Mutational analysis of a nanobody designed against archaeal ribosomal protein uL29

The target is uL29, a protein of the large ribosomal subunit, here from Archaea. Its binding site is a mostly helical surface on which hydrophobic side chains lie among charged ones.

Target sequence: MAKLKKNKIKEMSLDEKMKKLEEYKSELAYQRSLLATGNTTDSPGKIGSLKKTIARLKTFINLDLREEQYM

Starting nanobody sequence: QVQLQESGGGLVQAGGSLRLSCAASGSGIIIARTGWYRQAPGKEREQVAGIDVVDNTDYADSVKGRFTISRDNDTVYLQMNSLKPEDTAVYYCAAKIVRFGSGGRLTEYWGQGTQVTVSS

Structure prediction before any mutation:
Amino acid sequence: MAKLKKNKIKEMSLDEKMKKLEEYKSELAYQRSLLATGNTTDSPGKIGSLKKTIARLKTFINLDLREEQYM
Amino acid sequence: QVQLQESGGGLVQAGGSLRLSCAASGSGIIIARTGWYRQAPGKEREQVAGIDVVDNTDYADSVKGRFTISRDNDTVYLQMNSLKPEDTAVYYCAAKIVRFGSGGRLTEYWGQGTQVTVSS
């Protein structure tokens, strides 16, 4: 759930990116469930940070999928 | 060994609905993209709909507004509404799958097909 920077994502293969995406989506769902039950998250900005990282992963996965025809 | 299994085909009257399912099984697989295809007798196979791991979808013009593709984990669905006799075909699912640890190499797998028959 640590922030995953652009340069690190670029180094990852497609299978690694897709696995990470699933992991971050699960963590986001967990953090949202804490708010829905009245619990506070450990960090107010964590949900925002997860959303940004997920969006970044999707961008790079999308690029890989557009190029997969040559792989 | 990766296997794709279609289900949900059958006989339905025009205007009716069917829901097709495509379940993938196999160890260490990640599905990058799944598509539904169909082949009527004497015709070439055509893509009907597709969905990828980031939920981009696409549809053939002939089914837009009537068919909806969706994904839940490793199962992909095709909801077919307002069916027409022209939709009669064998429907296949096909998936582009990467094995974890492969470095991202995609391999395409096909199901055996499920018959959809729409009577007038």
């Amino acid at each position: 759930m640590a922030k995953l920077k652009k340069n690190k994502i670029k180094e990852m293969s497609l299978d690694e990116k897709m696995k990470k995406l699933e992991e971050y989506k699960s963590e986001l769902a967990y953090q949202r469930s804490l708010l829905a039950t009245g619990n506070t998250t450990d960090s107010p900005g964590k949900i925002g940070s997860l959303k940004k990282t997920i969006a970044r992963l999707k961008t790079f996965i999308n690029l890989d999928l557009r190029e997969e025809q040559y792989m | 060994q990766v296997q794709l299994q279609e289900s949900g085909g059958g006989l339905v009257q025009a205007g009716g609905s069917l829901r097709l399912s495509c379940a993938a099984s196999g160890s260490g697989i990640i599905i990058a993209r799944t598509g539904w295809y169909r082949q009527a007798p004497g015709k070439e196979r055509e893509q009907v709909a597709g969905i990828d791991v980031v939920d981009n979808t696409d549809y053939a013009d002939s089914v837009k507004g009537r068919f909806t593709i969706s994904r839940d984990n490793d199962t992909v669905y095709l909801q077919m509404n307002s069916l027409k006799p022209e939709d009669t075909a064998v429907y296949y699912c096909a998936a582009k799958i990467v094995r974890f640890g492969s470095g991202g190499r995609l391999t395409e797998y096909w199901g055996q097909g499920t018959q959809v028959t729409v009577s007038s």

Numbering is sequential along each chain and follows no antibody scheme. All structures and outcomes are computed views of the interface, not laboratory measurements.

In the starting model, binder I30 and A32 in CDR1, V53 in CDR2 and V98 in CDR3 surround target M18. CDR2 also meets target K58, I61, N62 and L65, while the backbone of binder G101 and G104 hydrogen-bonds to target D15. Each variant is built on and compared with the best design so far, called the reference. All mutations are in the binder.

F100L replaces a CDR3 phenylalanine that rests against target K19. The mutation is predicted to make the nanobody bind much better, and the variant becomes the reference. L100 keeps the K19 contact, and binder G103 adds a backbone hydrogen bond to target D15. Binder I30 trades target D15 for K19, and binder L106 loses target L14. Removing the rigid ring may let the loop settle more closely around the aspartate.

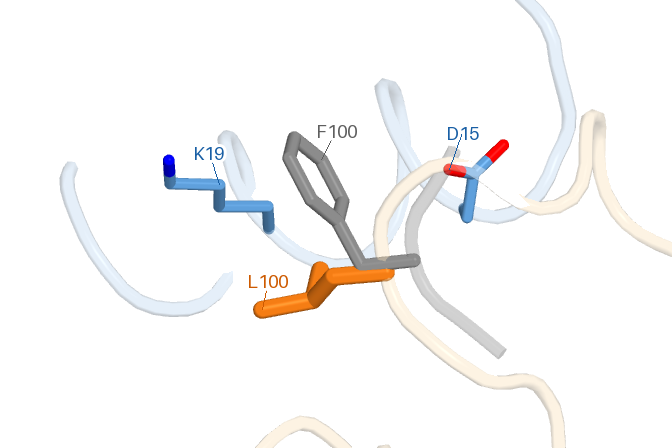
F100L near target D15 and K19, with the old side chain in gray, the new one in orange and target residues in blue. These views use one predicted model apiece and draw its polar contacts as dashes; the text counts only contacts that most of the models share.

A32P changes a CDR1 alanine in contact with target M18, and V54Y a CDR2 valine lying against target K58 and I61. With both, the complex is expected to be far less stable. No reliable binding geometry emerges. Proline may distort CDR1, or tyrosine may be too large for the valine's place, but the two effects cannot be separated.

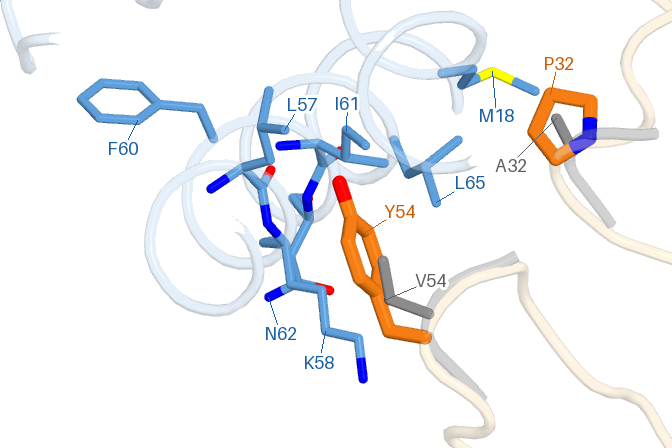
A32P and V54Y laid onto the reference pose, with target residues including M18, K58 and I61.

I30F and V53Y introduce aromatic rings at two positions that touch target M18, with I30 also reaching K19. Under these mutations, predicted binding is much worse. The nanobody adopts a different pose, in which F30 meets target K58, I61 and L65, while Y53 contacts K58 and hydrogen-bonds to N62. Both have left M18, which suggests that the original arrangement cannot hold the two rings together.

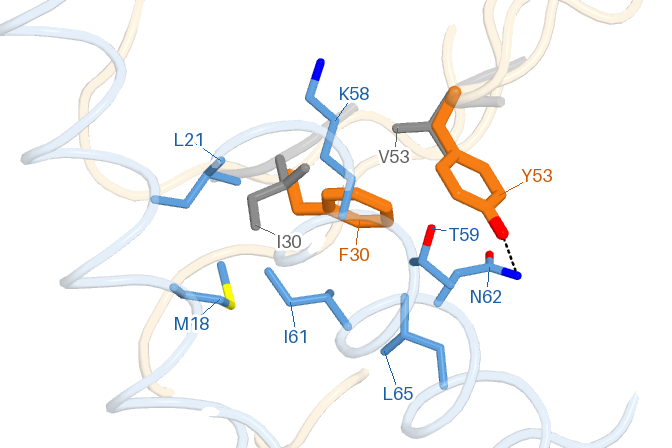
I30F and V53Y, with the reference binder laid onto the new pose, near target M18, K58, I61, N62 and L65.

G101P replaces a CDR3 glycine whose backbone hydrogen-bonds to target D15. This variant should bind far less tightly than the reference. The model cannot place it with confidence. Proline has no amide hydrogen to offer a carboxylate and restricts the backbone, so it probably disrupts the loop's hold on D15.

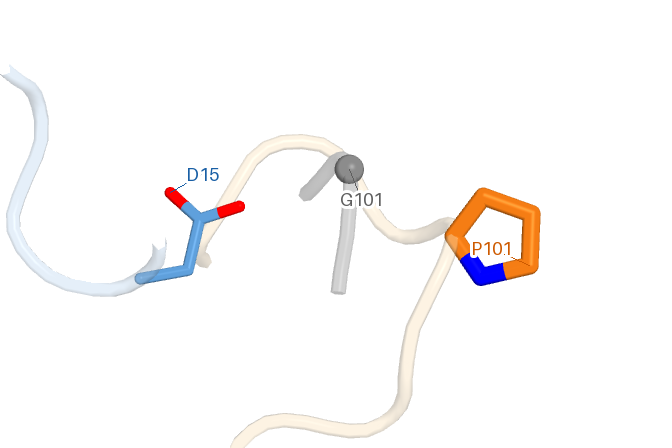
G101P laid onto the reference pose beside target D15.

I30L alters the side chain touching target M18 and K19, and L106A shortens a CDR3 leucine that contacts target E68. The pair makes no appreciable difference to predicted binding and is not kept. The pose shifts: L30 meets target M18, I61 and L65, and A106 has no lasting contact. Binder V53 and V54 gain target N62, while A32 and V53 lose M18 and D52 loses L65. Gains and losses may roughly cancel.

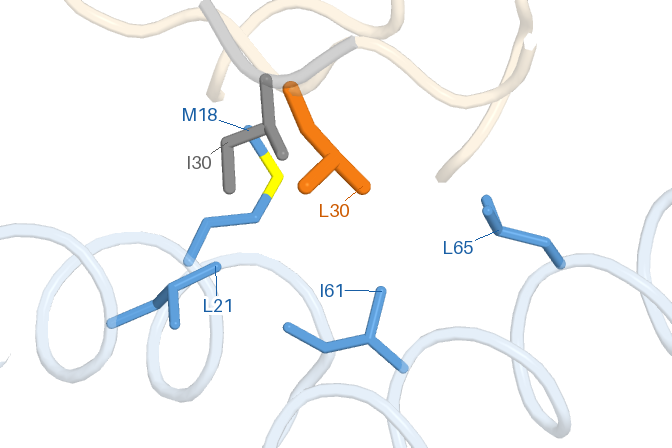
I30L, with the reference binder laid onto the new pose, near target M18, L21, I61 and L65.

S102E and G103T change adjacent CDR3 residues, of which S102 grazes target D15 and G103 hydrogen-bonds to it through the backbone. The modelled complex is far less stable, with no dependable pose. Glutamate would bring negative charge close to the aspartate, and branched threonine may not tolerate the glycine's conformation. Either could be responsible.

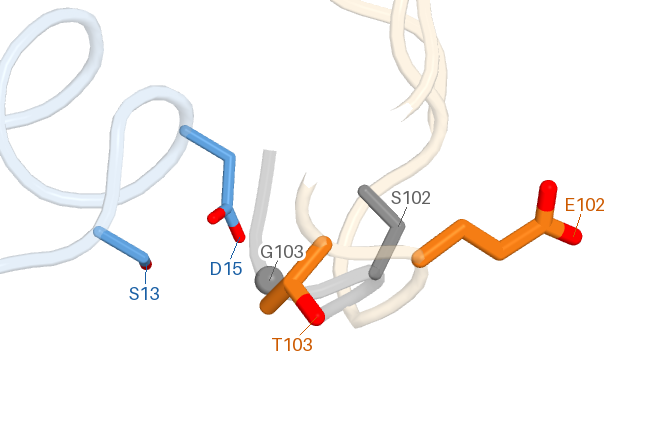
S102E and G103T near target S13 and D15.

I31V removes a methyl group from a CDR1 residue that only brushes target M18. Predicted binding is essentially unaffected, and the reference stands. V31 remains at the edge of M18, so the methyl group apparently contributes little.

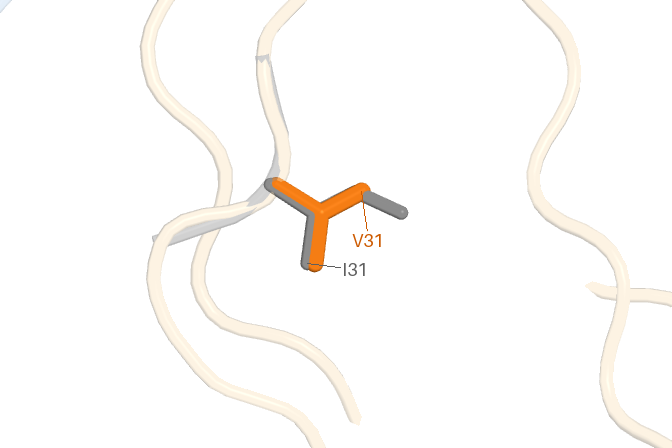
I31V, with no target residue close enough to be drawn.

D52V replaces a CDR2 aspartate lying against target L65, and G104W another glycine whose backbone bonds to target D15. The variant is expected to bind far more weakly than the reference. It has no well-defined pose. A tryptophan could crowd the turn around D15, although the loss of the binder's aspartate may also matter.

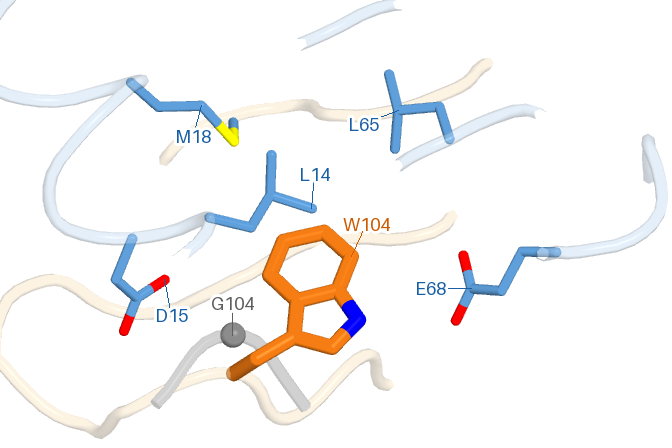
G104W near target L14, D15, M18, L65 and E68.

G103L adds a side chain at the glycine bonded to target D15, and L106F enlarges the leucine against target E68. Together they make the nanobody a much poorer binder in the prediction. The model again settles on no trustworthy placement. Both substitutions tried at G103 accompany large losses, consistent with a need for glycine, though neither is tested alone.

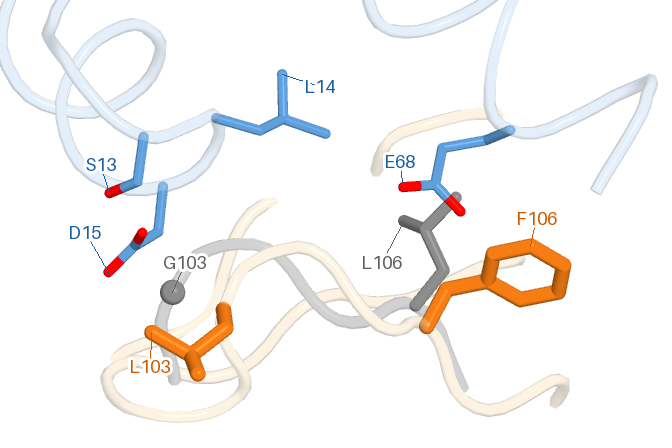
G103L and L106F laid onto the reference pose, near target S13, L14, D15 and E68.

I31V, D52A, R99L and L100I are introduced together. Binder I31 and R99 lightly touch target M18 and D15, respectively, while D52 contacts L65 and L100 contacts K19. The resulting complex is predicted to be far less stable, and its geometry is uncertain. Because I31V is neutral alone, the cause probably lies among the other three. Removing a positive charge near D15 is one possibility, and losing D52 is another.

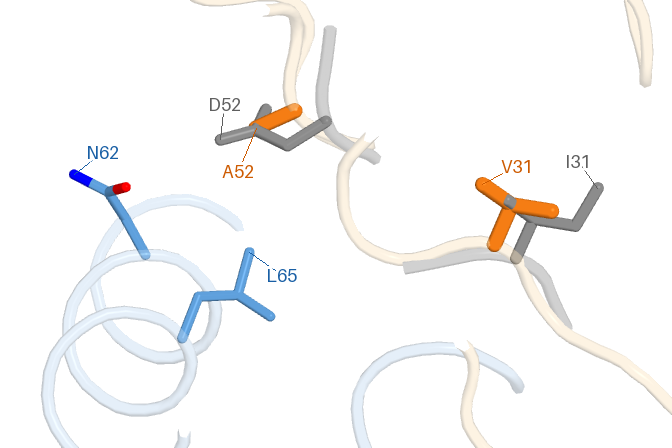
D52A and I31V, with target N62 and L65.

R33I in CDR1 and D58Y in CDR2 replace two charged residues that have no persistent target contact. Predicted binding is better, and this variant becomes the reference. I33 lies against target L65 and E68, binder L106 regains target L14, and Y58 makes no stable contact. Isoleucine plausibly suits the hydrophobic surface of L65, but the gain belongs to the pair.

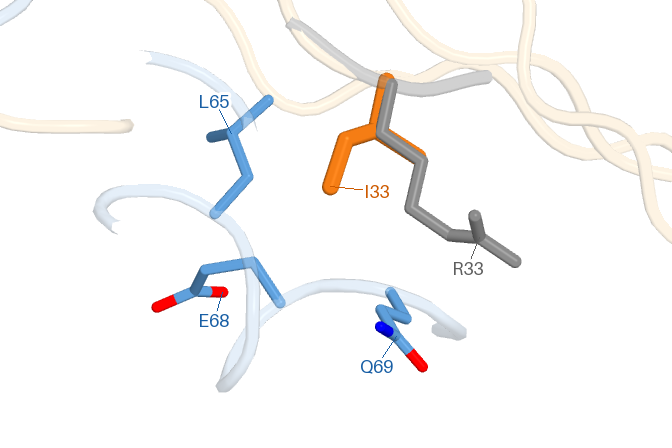
R33I near target L65, E68 and Q69.

I30G, I31V, I33R and L100R come next. In the reference, I30 contacts target M18 and K19, I31 skims M18, I33 meets L65 and E68, and L100 rests on K19. The variant should bind about as well as the reference, and it is not retained. G30 and V31 scarcely reach M18, R33 only grazes target Q69, R100 puts a positive charge near K19, and binder G103 loses its bond to D15. These contacts do not explain the neutral outcome, which cautions against crediting I33 alone for the preceding gain.

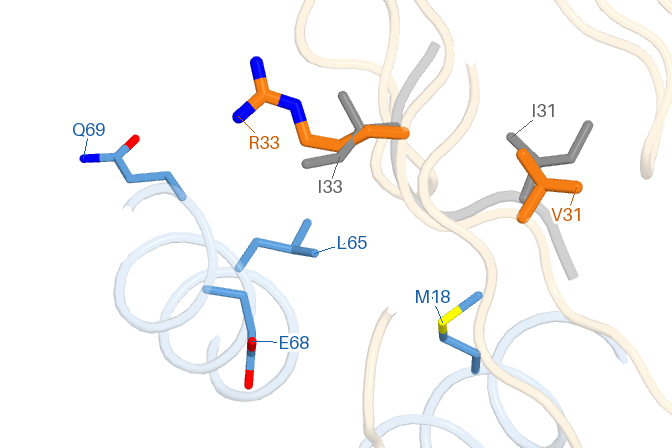
I33R and I31V, with target M18, L65, E68 and Q69.

V98E replaces the CDR3 valine against target D15 and M18, and G101L the glycine whose backbone bonds to D15. These mutations make computed binding much worse. No convincing pose is found. A carboxylate between an aspartate and a methionine is likely to be unfavorable, and leucine, like proline before it, may disturb the turn at position 101.

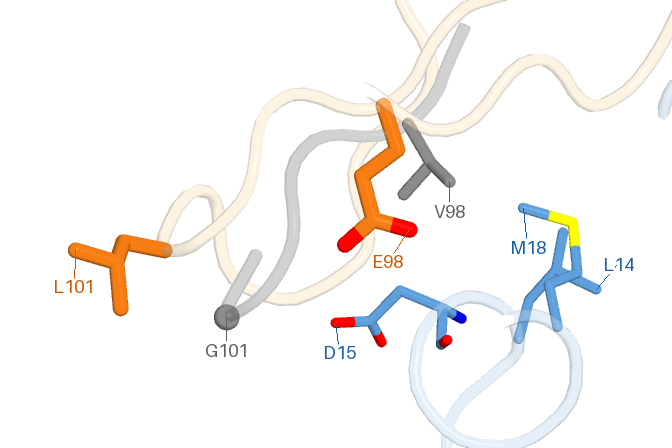
V98E and G101L near target L14, D15 and M18.

I31V is tested alone on the current reference, where I31 still only brushes target M18. The complex is predicted to be about as stable as before, and the mutation is not kept. V31 has no consistent contact, again suggesting a peripheral position.

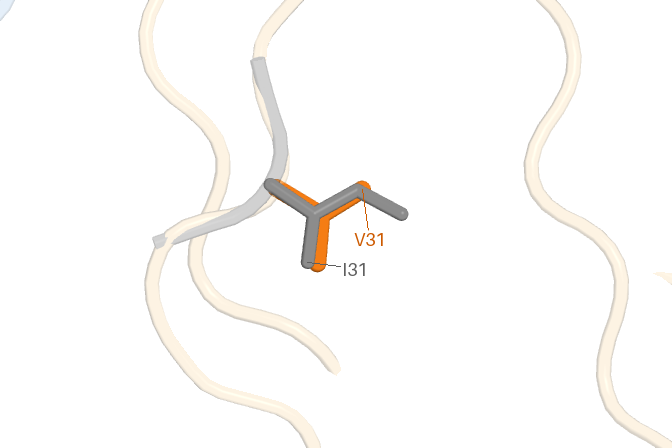
I31V in the current reference, with no target residue near enough to be shown.

R105K exchanges a CDR3 arginine that makes no lasting contact with the target. Modelled binding is essentially unchanged, so the reference stays. K105 is equally detached, and preserving the charge away from the target probably alters little.

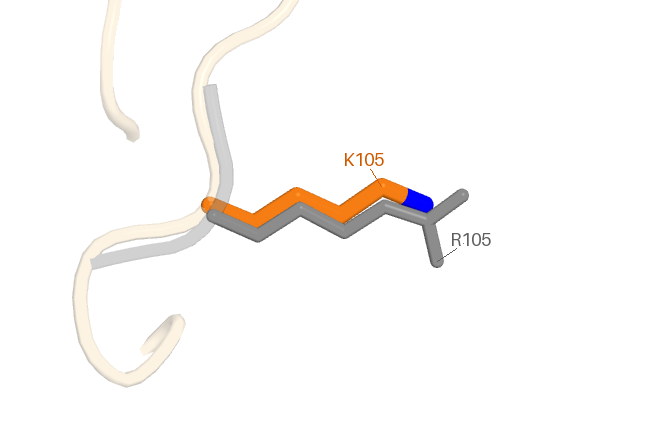
R105K, with no target residue within drawing distance.

I30F enlarges the residue against target M18 and K19, and L100Q puts a polar side chain in place of the leucine on K19. This variant is expected to bind about as tightly as the reference and is set aside. F30 spreads across target D15, M18, K19 and E22, whereas Q100 only skims D15 and K19. Binder V98 loses M18, and G103 loses its bond to D15. The broader CDR1 contact may offset a looser CDR3. Phenylalanine can evidently fit at position 30, which points to V53Y, or its pairing with I30F, in the earlier loss.

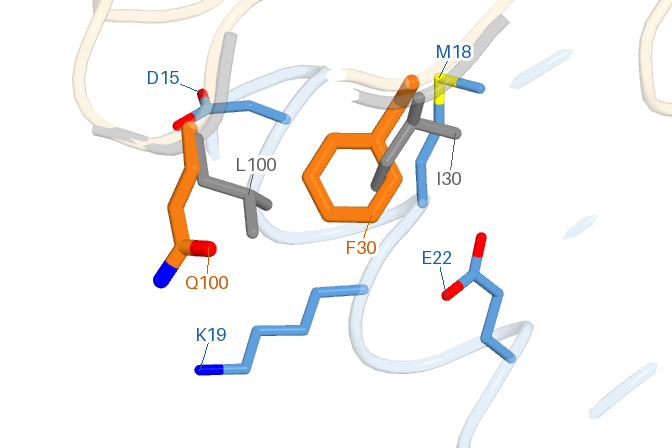
I30F and L100Q near target D15, M18, K19 and E22.

I30L and I31V alter the CDR1 residues at target M18, where I30 also touches K19, while T107K and E108P change CDR3 residues with no stable target contact. The combination is predicted to make the nanobody bind better and becomes the reference. L30 contacts target D15 and M18, V31 stays marginal, and K107 remains clear of the target. P108 and binder framework residue W110 now meet target M71, and the backbone of binder I51 hydrogen-bonds to target Y70. Engagement of the target's C-terminal tail, perhaps helped by a nonpolar proline replacing glutamate, is a likely explanation, although no single mutation can be credited.

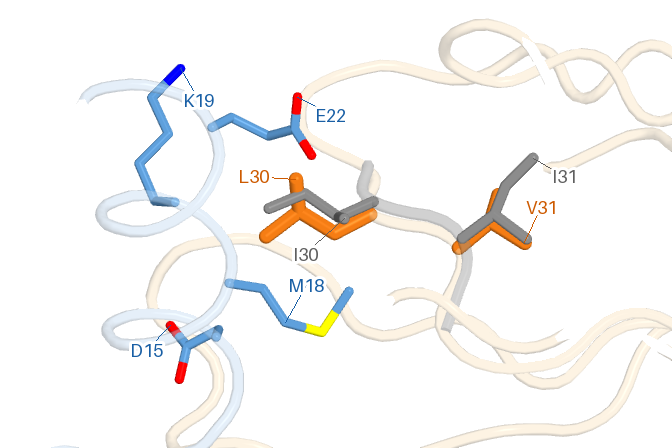
I30L and I31V, with target D15, M18, K19 and E22.

L30A, V31W, I33M and V54Y are combined. In the reference, L30 contacts target D15 and M18, V31 grazes M18, I33 meets L65, E68 and Y70, and V54 lies against K58 and I61. The complex is expected to be far less stable, and no reliable pose is obtained. V54Y has now appeared in two large losses, suggesting limited room there, but the CDR1 changes could also be responsible.

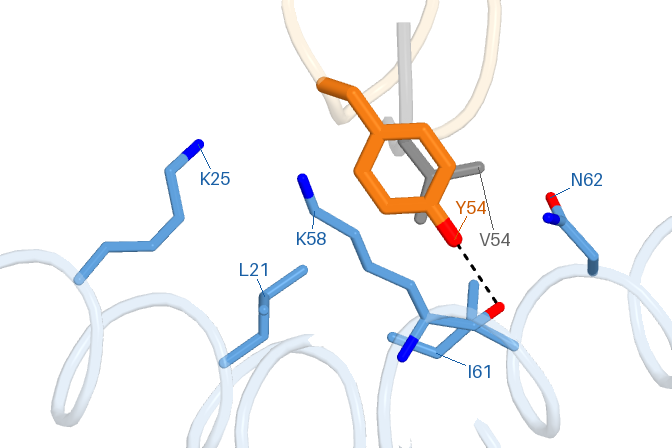
V54Y near target L21, K25, K58, I61 and N62.

The best design overall carries I30L, I31V, R33I, D58Y, F100L, T107K and E108P. It is predicted to bind far better than the starting nanobody, and its interface is modelled with confidence.

Final nanobody sequence: QVQLQESGGGLVQAGGSLRLSCAASGSGILVAITGWYRQAPGKEREQVAGIDVVDNTYYADSVKGRFTISRDNDTVYLQMNSLKPEDTAVYYCAAKIVRLGSGGRLKPYWGQGTQVTVSS

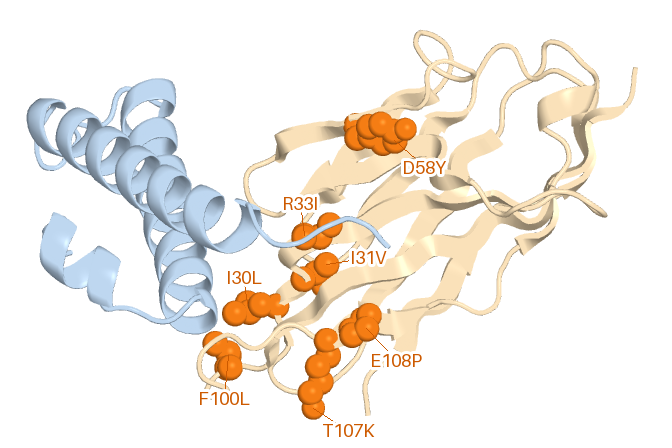
The final complex, with the target in pale blue, the binder in pale orange and side chains that differ from the start as orange spheres.

The predictions favor a glycine-rich CDR3 turn in which binder G101, G103 and G104 offer backbone hydrogen bonds to target D15, with leucine rather than phenylalanine at position 100 against target K19. Around target M18 they favor compact nonpolar side chains at binder A32, V53 and V98, while position 30 tolerates a range of sizes. Binder V54, N56 and D52 cover target K58, I61, N62 and L65, and L106 lies between target L14 and E68. Changes at binder 31, and lysine for arginine at 105, matter little.

The best model also encloses the target's tail. Binder I33, Q47 and Y58 contact target Y70, the largely nonpolar set of Y37, A94, P108 and W110 surrounds target M71, and binder K96 forms a salt bridge with target E68. The predictions argue against replacing the three CDR3 glycines, placing acidic side chains near target D15, putting tyrosine at binder 53 or 54, and removing binder D52. Of these, only G101P is tested in isolation, so the other cautions rest on combined mutations.